A tyrosine on a loop marks this site on the DUF1934 domain-containing protein from Clostridiaceae, alongside a largely hydrophobic patch formed by β-strands. The binder was a 119-residue nanobody. All structures and outcomes here were computed, and none was checked by experiment.

Target sequence: MENKRLISVKTKQLIDGQEETIELISEGIYYKDNDVYIAEYDESEISGMEGTRTTLVIGRDSLNIIRRGTTTSDLRFKKGESHTAFYTTPYGALEITISTNQVNIEADEKGAKVYLEYKMHATGLDPIINKLELNIK

Starting nanobody: EVQLVESGGGLVQPGRSLTLSCAASGFTFGSYLMGWYRQAPGKQRELVAAIVGGSTTYADSVKGRFTISRDNAKNSIYLQMNSLRPEDTALYYCARVYLSVIAGRLDVWGQGTQVTVSS

Folding the sequences together gives this model.
Amino acid sequence: MENKRLISVKTKQLIDGQEETIELISEGIYYKDNDVYIAEYDESEISGMEGTRTTLVIGRDSLNIIRRGTTTSDLRFKKGESHTAFYTTPYGALEITISTNQVNIEADEKGAKVYLEYKMHATGLDPIINKLELNIK
Amino acid sequence: EVQLVESGGGLVQPGRSLTLSCAASGFTFGSYLMGWYRQAPGKQRELVAAIVGGSTTYADSVKGRFTISRDNAKNSIYLQMNSLRPEDTALYYCARVYLSVIAGRLDVWGQGTQVTVSS
Repeated sequence: MENKRLISVKTKQLIDGQEETIELISEGIYYKDNDVYIAEYDESEISGMEGTRTTLVIGRDSLNIIRRGTTTSDLRFKKGESHTAFYTTPYGALEITISTNQVNIEADEKGAKVYLEYKMHATGLDPIINKLELNIK
Repeated sequence: EVQLVESGGGLVQPGRSLTLSCAASGFTFGSYLMGWYRQAPGKQRELVAAIVGGSTTYADSVKGRFTISRDNAKNSIYLQMNSLRPEDTALYYCARVYLSVIAGRLDVWGQGTQVTVSS
């Protein structure tokens, strides 16, 4: 299919002074829908969200990560915004707040690169600083 | 070194109770989502109960019968299991959960403690 792409997502978390890095690569589809680019892929055992369909909505200055299935969430990343969502997973359910510090997006019909810096805060825990790199080719 | 050690399992008759304990070491205990998971022979590991902060999650099959609790001063979580049934027979694991916007997994777990419910 002409819109098949490799979707690479890499995150770094800083917790307890320790940096944790995870990189996931999925095969999916990538296409333009009006003013945004859409990527869709199935999660695997490697991400811990098998049975989940993930949709990335890539705007000019924002990223939405939408999940449905064994993991259900609707996460929004836009510079200077705080967004609270319920994050339902096979490992438990919790409310998280995403406070986005930086968003850089380069996207066209061939692919996309997204960089995020954000703070993730689950109720009852300390905030965790994250960096995320998305690459669609 | 991060370690989790489960205890409290055993052989019990249906309708009886057990308390499982999990002692944690080597990490900042209060900063993580923790849970109890179980695996019966030939089946996949499944969530039993999870706790983060003061919030709890239970599998439907154990709601009203099992209670998870946390004691941060003792770096421990507990599972009170009441009204045990034969289908609760499994190896029970205490686990620390890694959860990010792109991935989730049990990143540390112990050897497990066997619970067998049989007449």

Numbering is sequential along each chain and follows no antibody scheme. Each variant was compared with its parent, the best design up to that point.

## I102Y

With I102Y in CDR3, the binder appeared to match the parent in predicted binding. The tyrosine kept contact with target Val9 and Leu24 but traded Thr11 and Ile22 for Ile65 and Leu132, apparently an even exchange. The parent was kept.

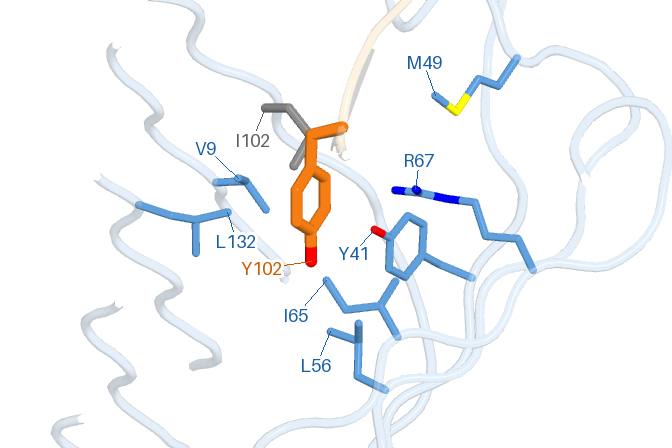
I102Y, with the old side chain gray, the new one orange, and target residues including Val9, Ile65 and Leu132 blue. Dashes in these pictures mark polar contacts in a single prediction; the text counts only contacts that most of the models share.

## L106M

Given L106M in CDR3, the variant was expected to equal the parent in binding. Methionine, similarly hydrophobic, lay against the target's loop tyrosine, Tyr91, as leucine had. Polar contacts elsewhere were both gained and lost, and the mutation was set aside.

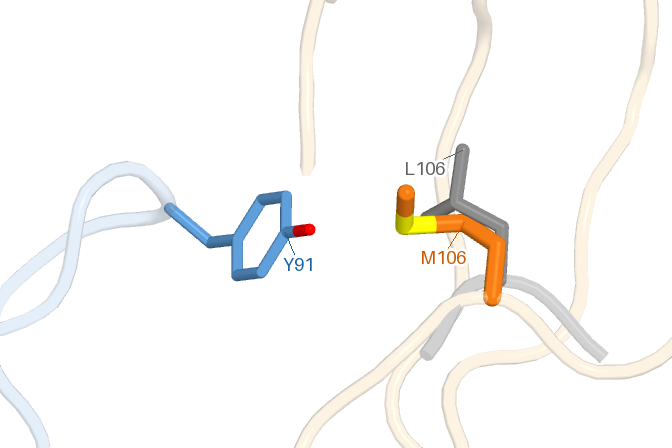
L106M beside target Tyr91.

## Y32K

Relative to the parent, Y32K in CDR1 was predicted to disfavor complex formation. Lysine formed a salt bridge with target Glu20 but gave up the ring's contact with Ile15. The pose shifted and binder Val97 left target Tyr91, losses that may have outweighed the charge pair. Tyrosine stayed.

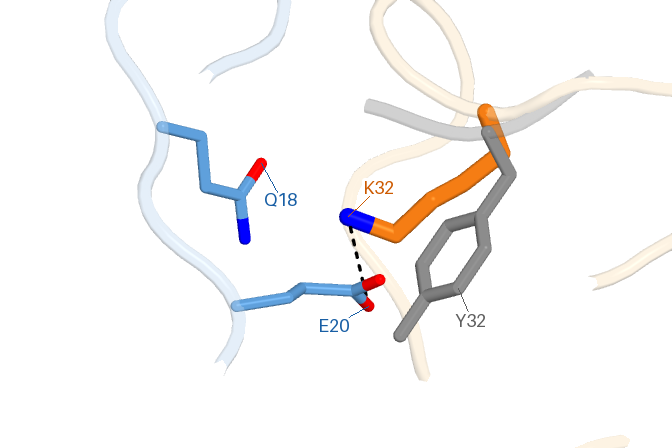
Y32K near target Gln18 and Glu20, with the old binder laid onto the new pose.

## G30A/R105E

With G30A/R105E swapped in, the nanobody ended up a weaker predicted binder. In the parent, CDR1 Gly30 only grazed target Leu125, and CDR3 Arg105 brushed target Ile22 and Tyr91. The variant could not be placed reliably on the target, so contacts could not explain the loss or assign it to either mutation. Both were dropped.

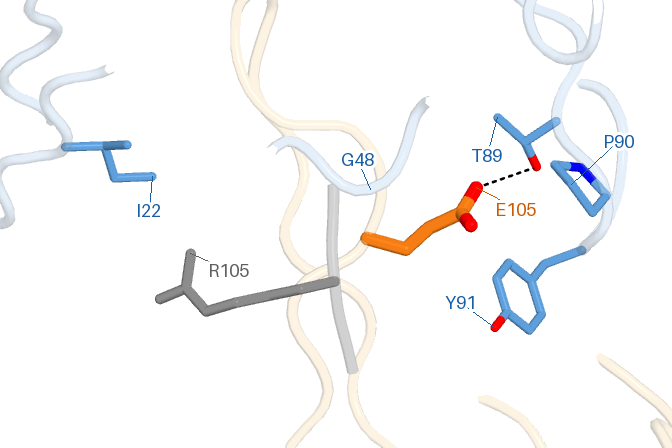
R105E with target Ile22, Pro90 and Tyr91.

## L106P

The predicted outcome of L106P was a gain in binding. Proline touched target Tyr91 less than leucine had, but binder Leu33 and Thr57 now met that tyrosine, and Thr57 moved its hydrogen bond from the backbone of target Ala93 to that of Tyr91. Proline restricts the backbone, so it may have helped by shaping CDR3. This variant became the parent.

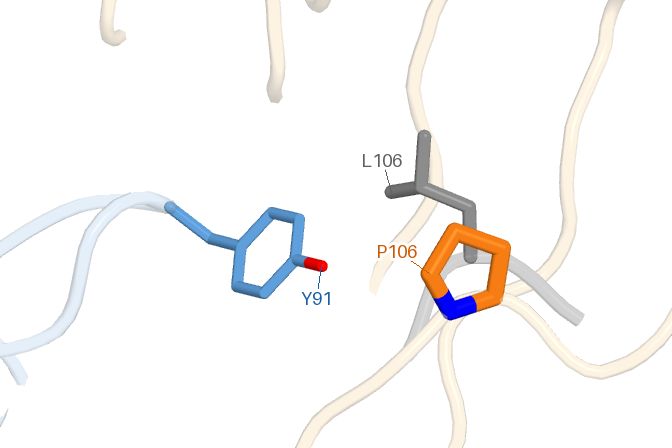
L106P beside target Tyr91.

## V101L

With V101L in CDR3, the modelled binder appeared to underperform the parent. Leucine kept the backbone hydrogen bond to target Arg67 and contact with Phe77 and Tyr118, but lost Leu75. Branching farther from the backbone probably suited this hydrophobic pocket less well, and valine stayed.

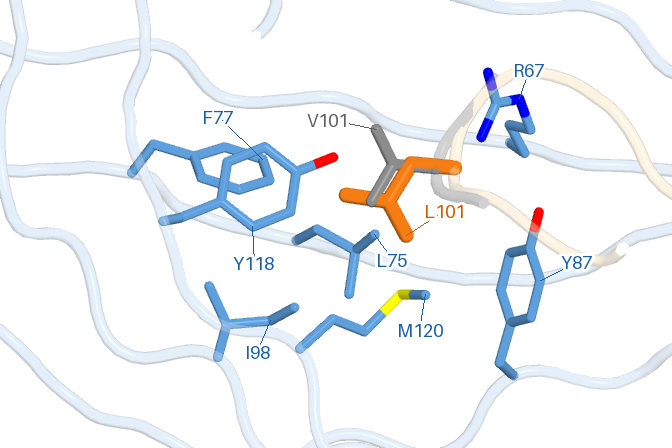
V101L among target Arg67, Leu75, Phe77 and Tyr118.

## S100T

Given S100T in CDR3, the variant was expected to fall short of the parent in binding. Serine had only skimmed target residues such as Gln13 and Tyr87, whereas threonine pressed against Gln13 and made a backbone hydrogen bond to Tyr87. These added contacts did not explain the loss. Serine was retained.

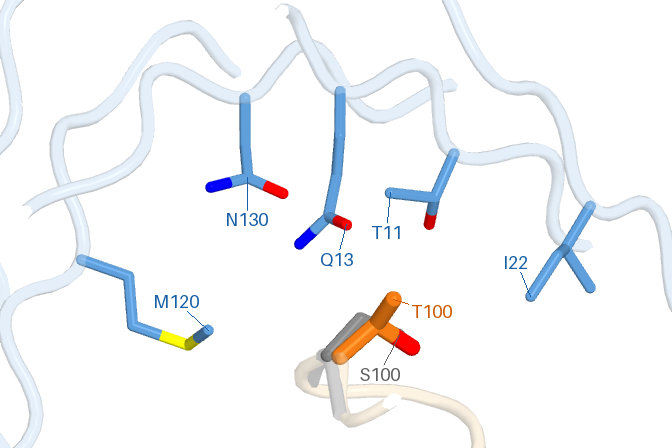
S100T near target Thr11, Gln13 and Met120.

## Y32F

Relative to the parent, Y32F seemed to leave predicted complex formation unaffected. Phenylalanine still rested on target Ile15, while the hydrogen bond that tyrosine made to Glu20 in this parent disappeared. The hydroxyl therefore looked dispensable, though the parent was kept.

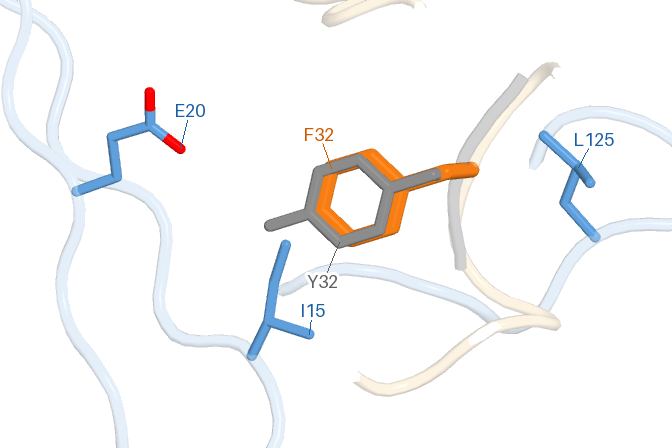
Y32F with target Ile15, Glu20 and Leu125.

## Y32I

Swapping in Y32I gave a weaker predicted binder. Like phenylalanine, isoleucine touched target Ile15 without bonding to Glu20, which suggested that the missing aromatic ring was the problem. Elsewhere, losses included the hydrogen bonds from binder Gly30 to target Asp126 and from binder Thr57 to target Tyr91. The mutation was dropped.

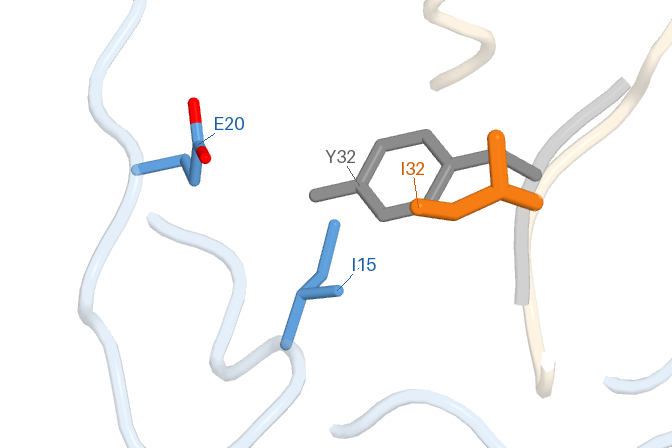
Y32I near target Ile15 and Glu20.

## G30M

The computed outcome of G30M was a gain in binding. Methionine preserved glycine's main-chain hydrogen bond with the backbone of target Asp126 and also lay against that loop residue, while binder Ile102 regained target Ile22. Covering more surface plausibly helped, and G30M joined L106P in the parent.

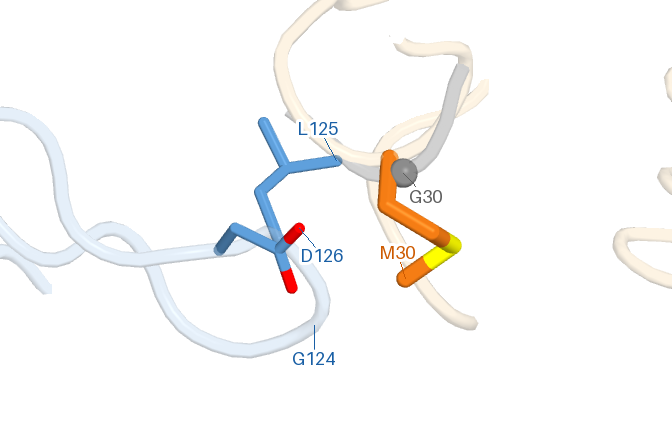
G30M beside target Gly124, Leu125 and Asp126.

## T28E

With T28E in CDR1, the binder appeared to match the parent's predicted binding. Threonine's hydrogen bond to target Asp16 gave way to contact with Ile15 and Asp16, placing a negative charge near both Asp16 and Asp126. Added contact and repulsion may have cancelled out. Threonine stayed.

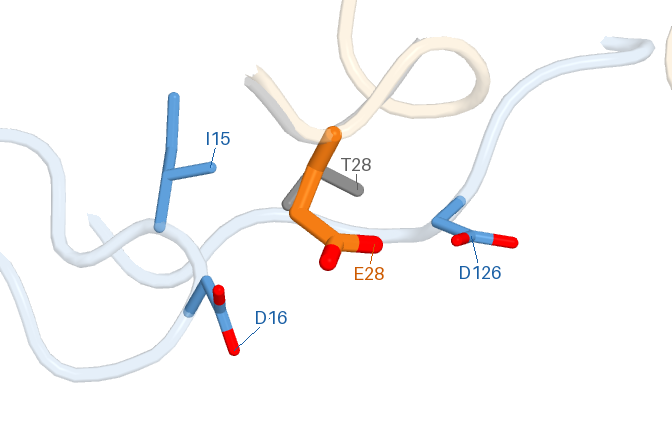
T28E near target Ile15, Asp16 and Asp126.

## T28N

Given T28N, the variant was expected to bind as well as the parent. Asparagine, another neutral hydrogen-bond donor, kept the bond to target Asp16 and nestled against it. The mutation was not carried forward.

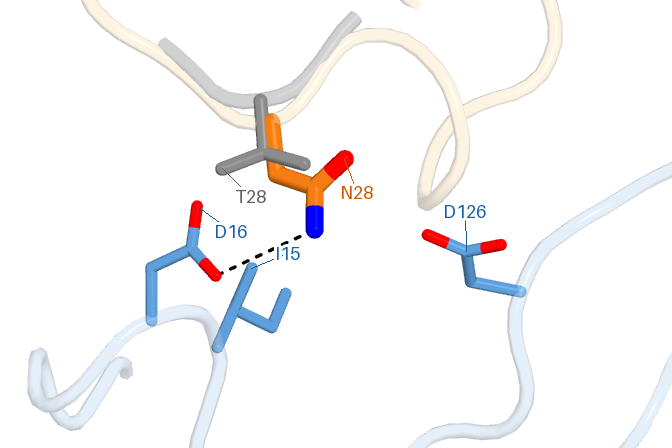
T28N with target Ile15, Asp16 and Asp126.

## V101I

Relative to the parent, V101I seemed to leave modelled complex formation unchanged. Isoleucine, β-branched like valine, retained all of valine's contacts, including target Leu75. It added contact with target Leu132 and a backbone hydrogen bond to Tyr87 without evident benefit, so valine remained.

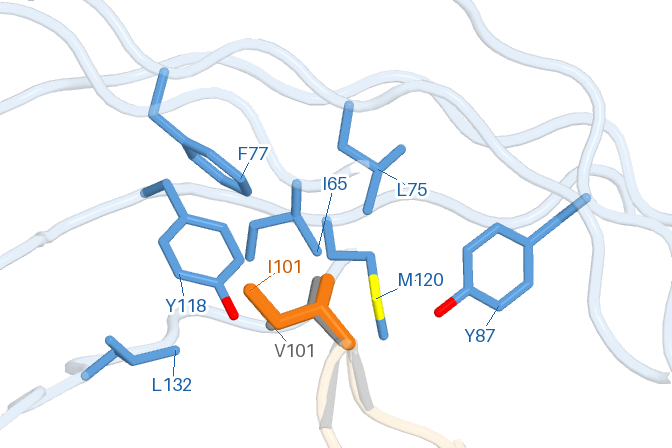
V101I among target Leu75, Phe77, Tyr118 and Leu132.

## V52T/P106Y

With V52T/P106Y swapped in, the nanobody ended up a weaker binder by prediction. In CDR2, Thr52 kept valine's contact with target Leu125 but lost Leu94, while binder Tyr106 met target Tyr91 as proline had. A hydroxyl beside leucines or the loss of proline's rigidity could have been responsible, but the effects were not separated. Neither mutation was kept.

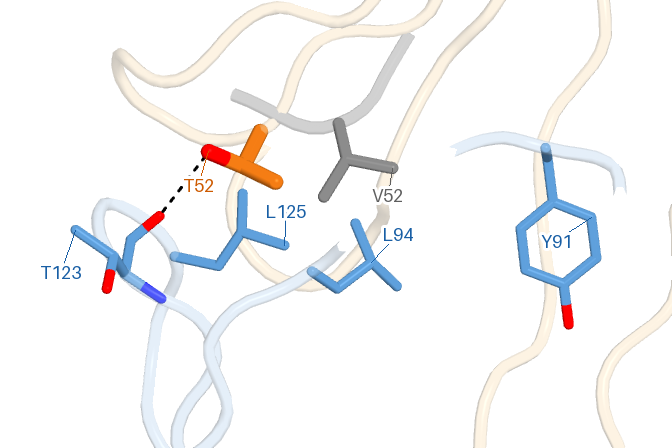
V52T near target Tyr91, Leu94 and Leu125.

## V101F

The predicted outcome of V101F was a large loss of binding. Phenylalanine retained target Arg67 and Phe77 but exchanged Leu75 and Tyr118 for Ile65 and Leu132. The ring was probably too bulky to sit where valine and isoleucine had, and like leucine it lacked their β-branch. The parent stood.

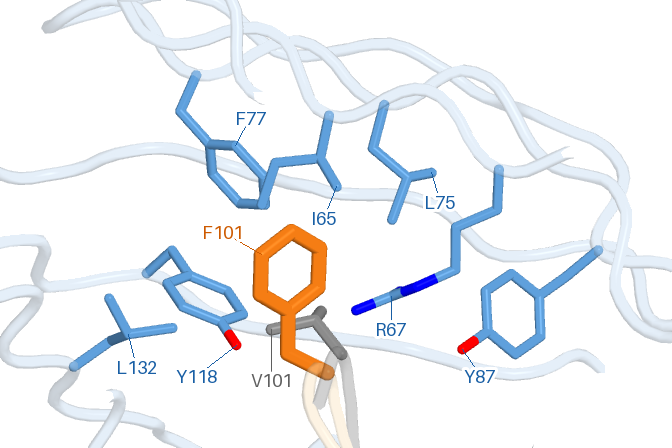
V101F among target Ile65, Leu75, Phe77, Tyr118 and Leu132.

## I102T/G104I

With I102T/G104I in CDR3, the binder was predicted to outbind the parent by a wide margin. Binder Thr102 kept target Val9, gave up Ile22 and Leu24, and turned a nonpolar contact with Thr11 into a hydrogen bond. Binder Ile104 preserved glycine's backbone hydrogen bond with target Ser47 and reached Met49, Thr89 and Tyr91. Binder Leu99 also gained target Tyr87 and Met120. Both the polar pairing and the new hydrophobic contacts may have contributed, but neither mutation was tried alone. Both were kept.

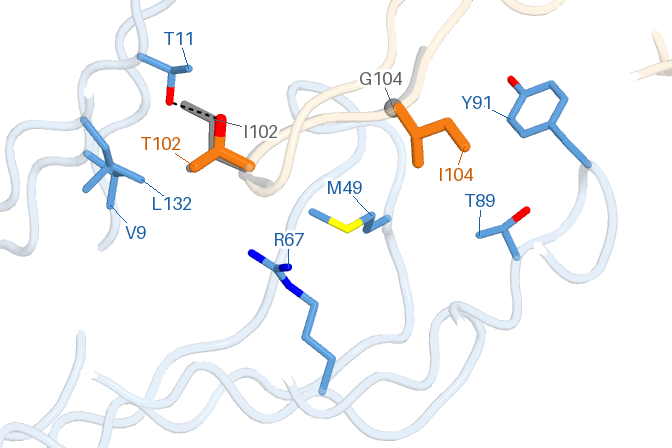
I102T/G104I with target Val9, Thr11, Met49, Thr89 and Tyr91.

## What the target wants

The best design overall carried G30M/I102T/G104I/L106P. Its interface was modelled with confidence, and its predicted binding was far better than that of the start.

Final nanobody: EVQLVESGGGLVQPGRSLTLSCAASGFTFMSYLMGWYRQAPGKQRELVAAIVGGSTTYADSVKGRFTISRDNAKNSIYLQMNSLRPEDTALYYCARVYLSVTAIRPDVWGQGTQVTVSS

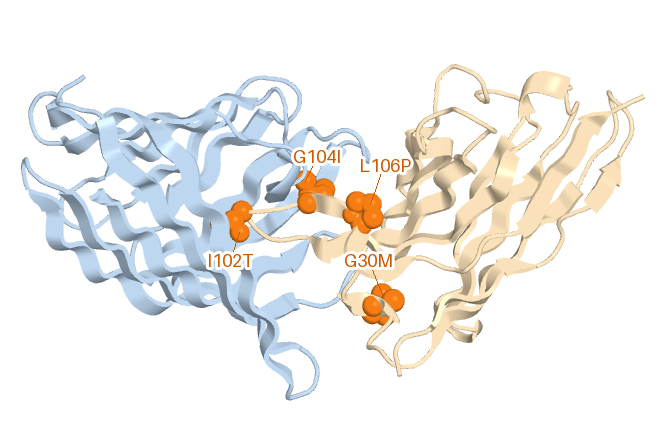
The final complex, with the target pale blue, the binder pale orange and side chains that differ from the start as orange spheres.

The predictions favored an interface carried by CDR3, with valine or isoleucine at binder position 101 against target Leu75, Phe77 and Tyr118. They also favored serine over threonine at 100, proline at 106, and a small polar threonine at 102 together with a hydrophobic isoleucine at 104. In the best design, target Tyr91 was surrounded by binder Leu33, Tyr37, Leu47, Ala50, Thr57, Val97 and Ile104. In CDR1, the preference was for an aromatic ring at 32 against target Ile15 and for methionine at 30, while position 28 accepted each polar residue tried.

The predictions argued against leucine and especially phenylalanine at 101, lysine or isoleucine at 32, and the pairs G30A/R105E and V52T/P106Y.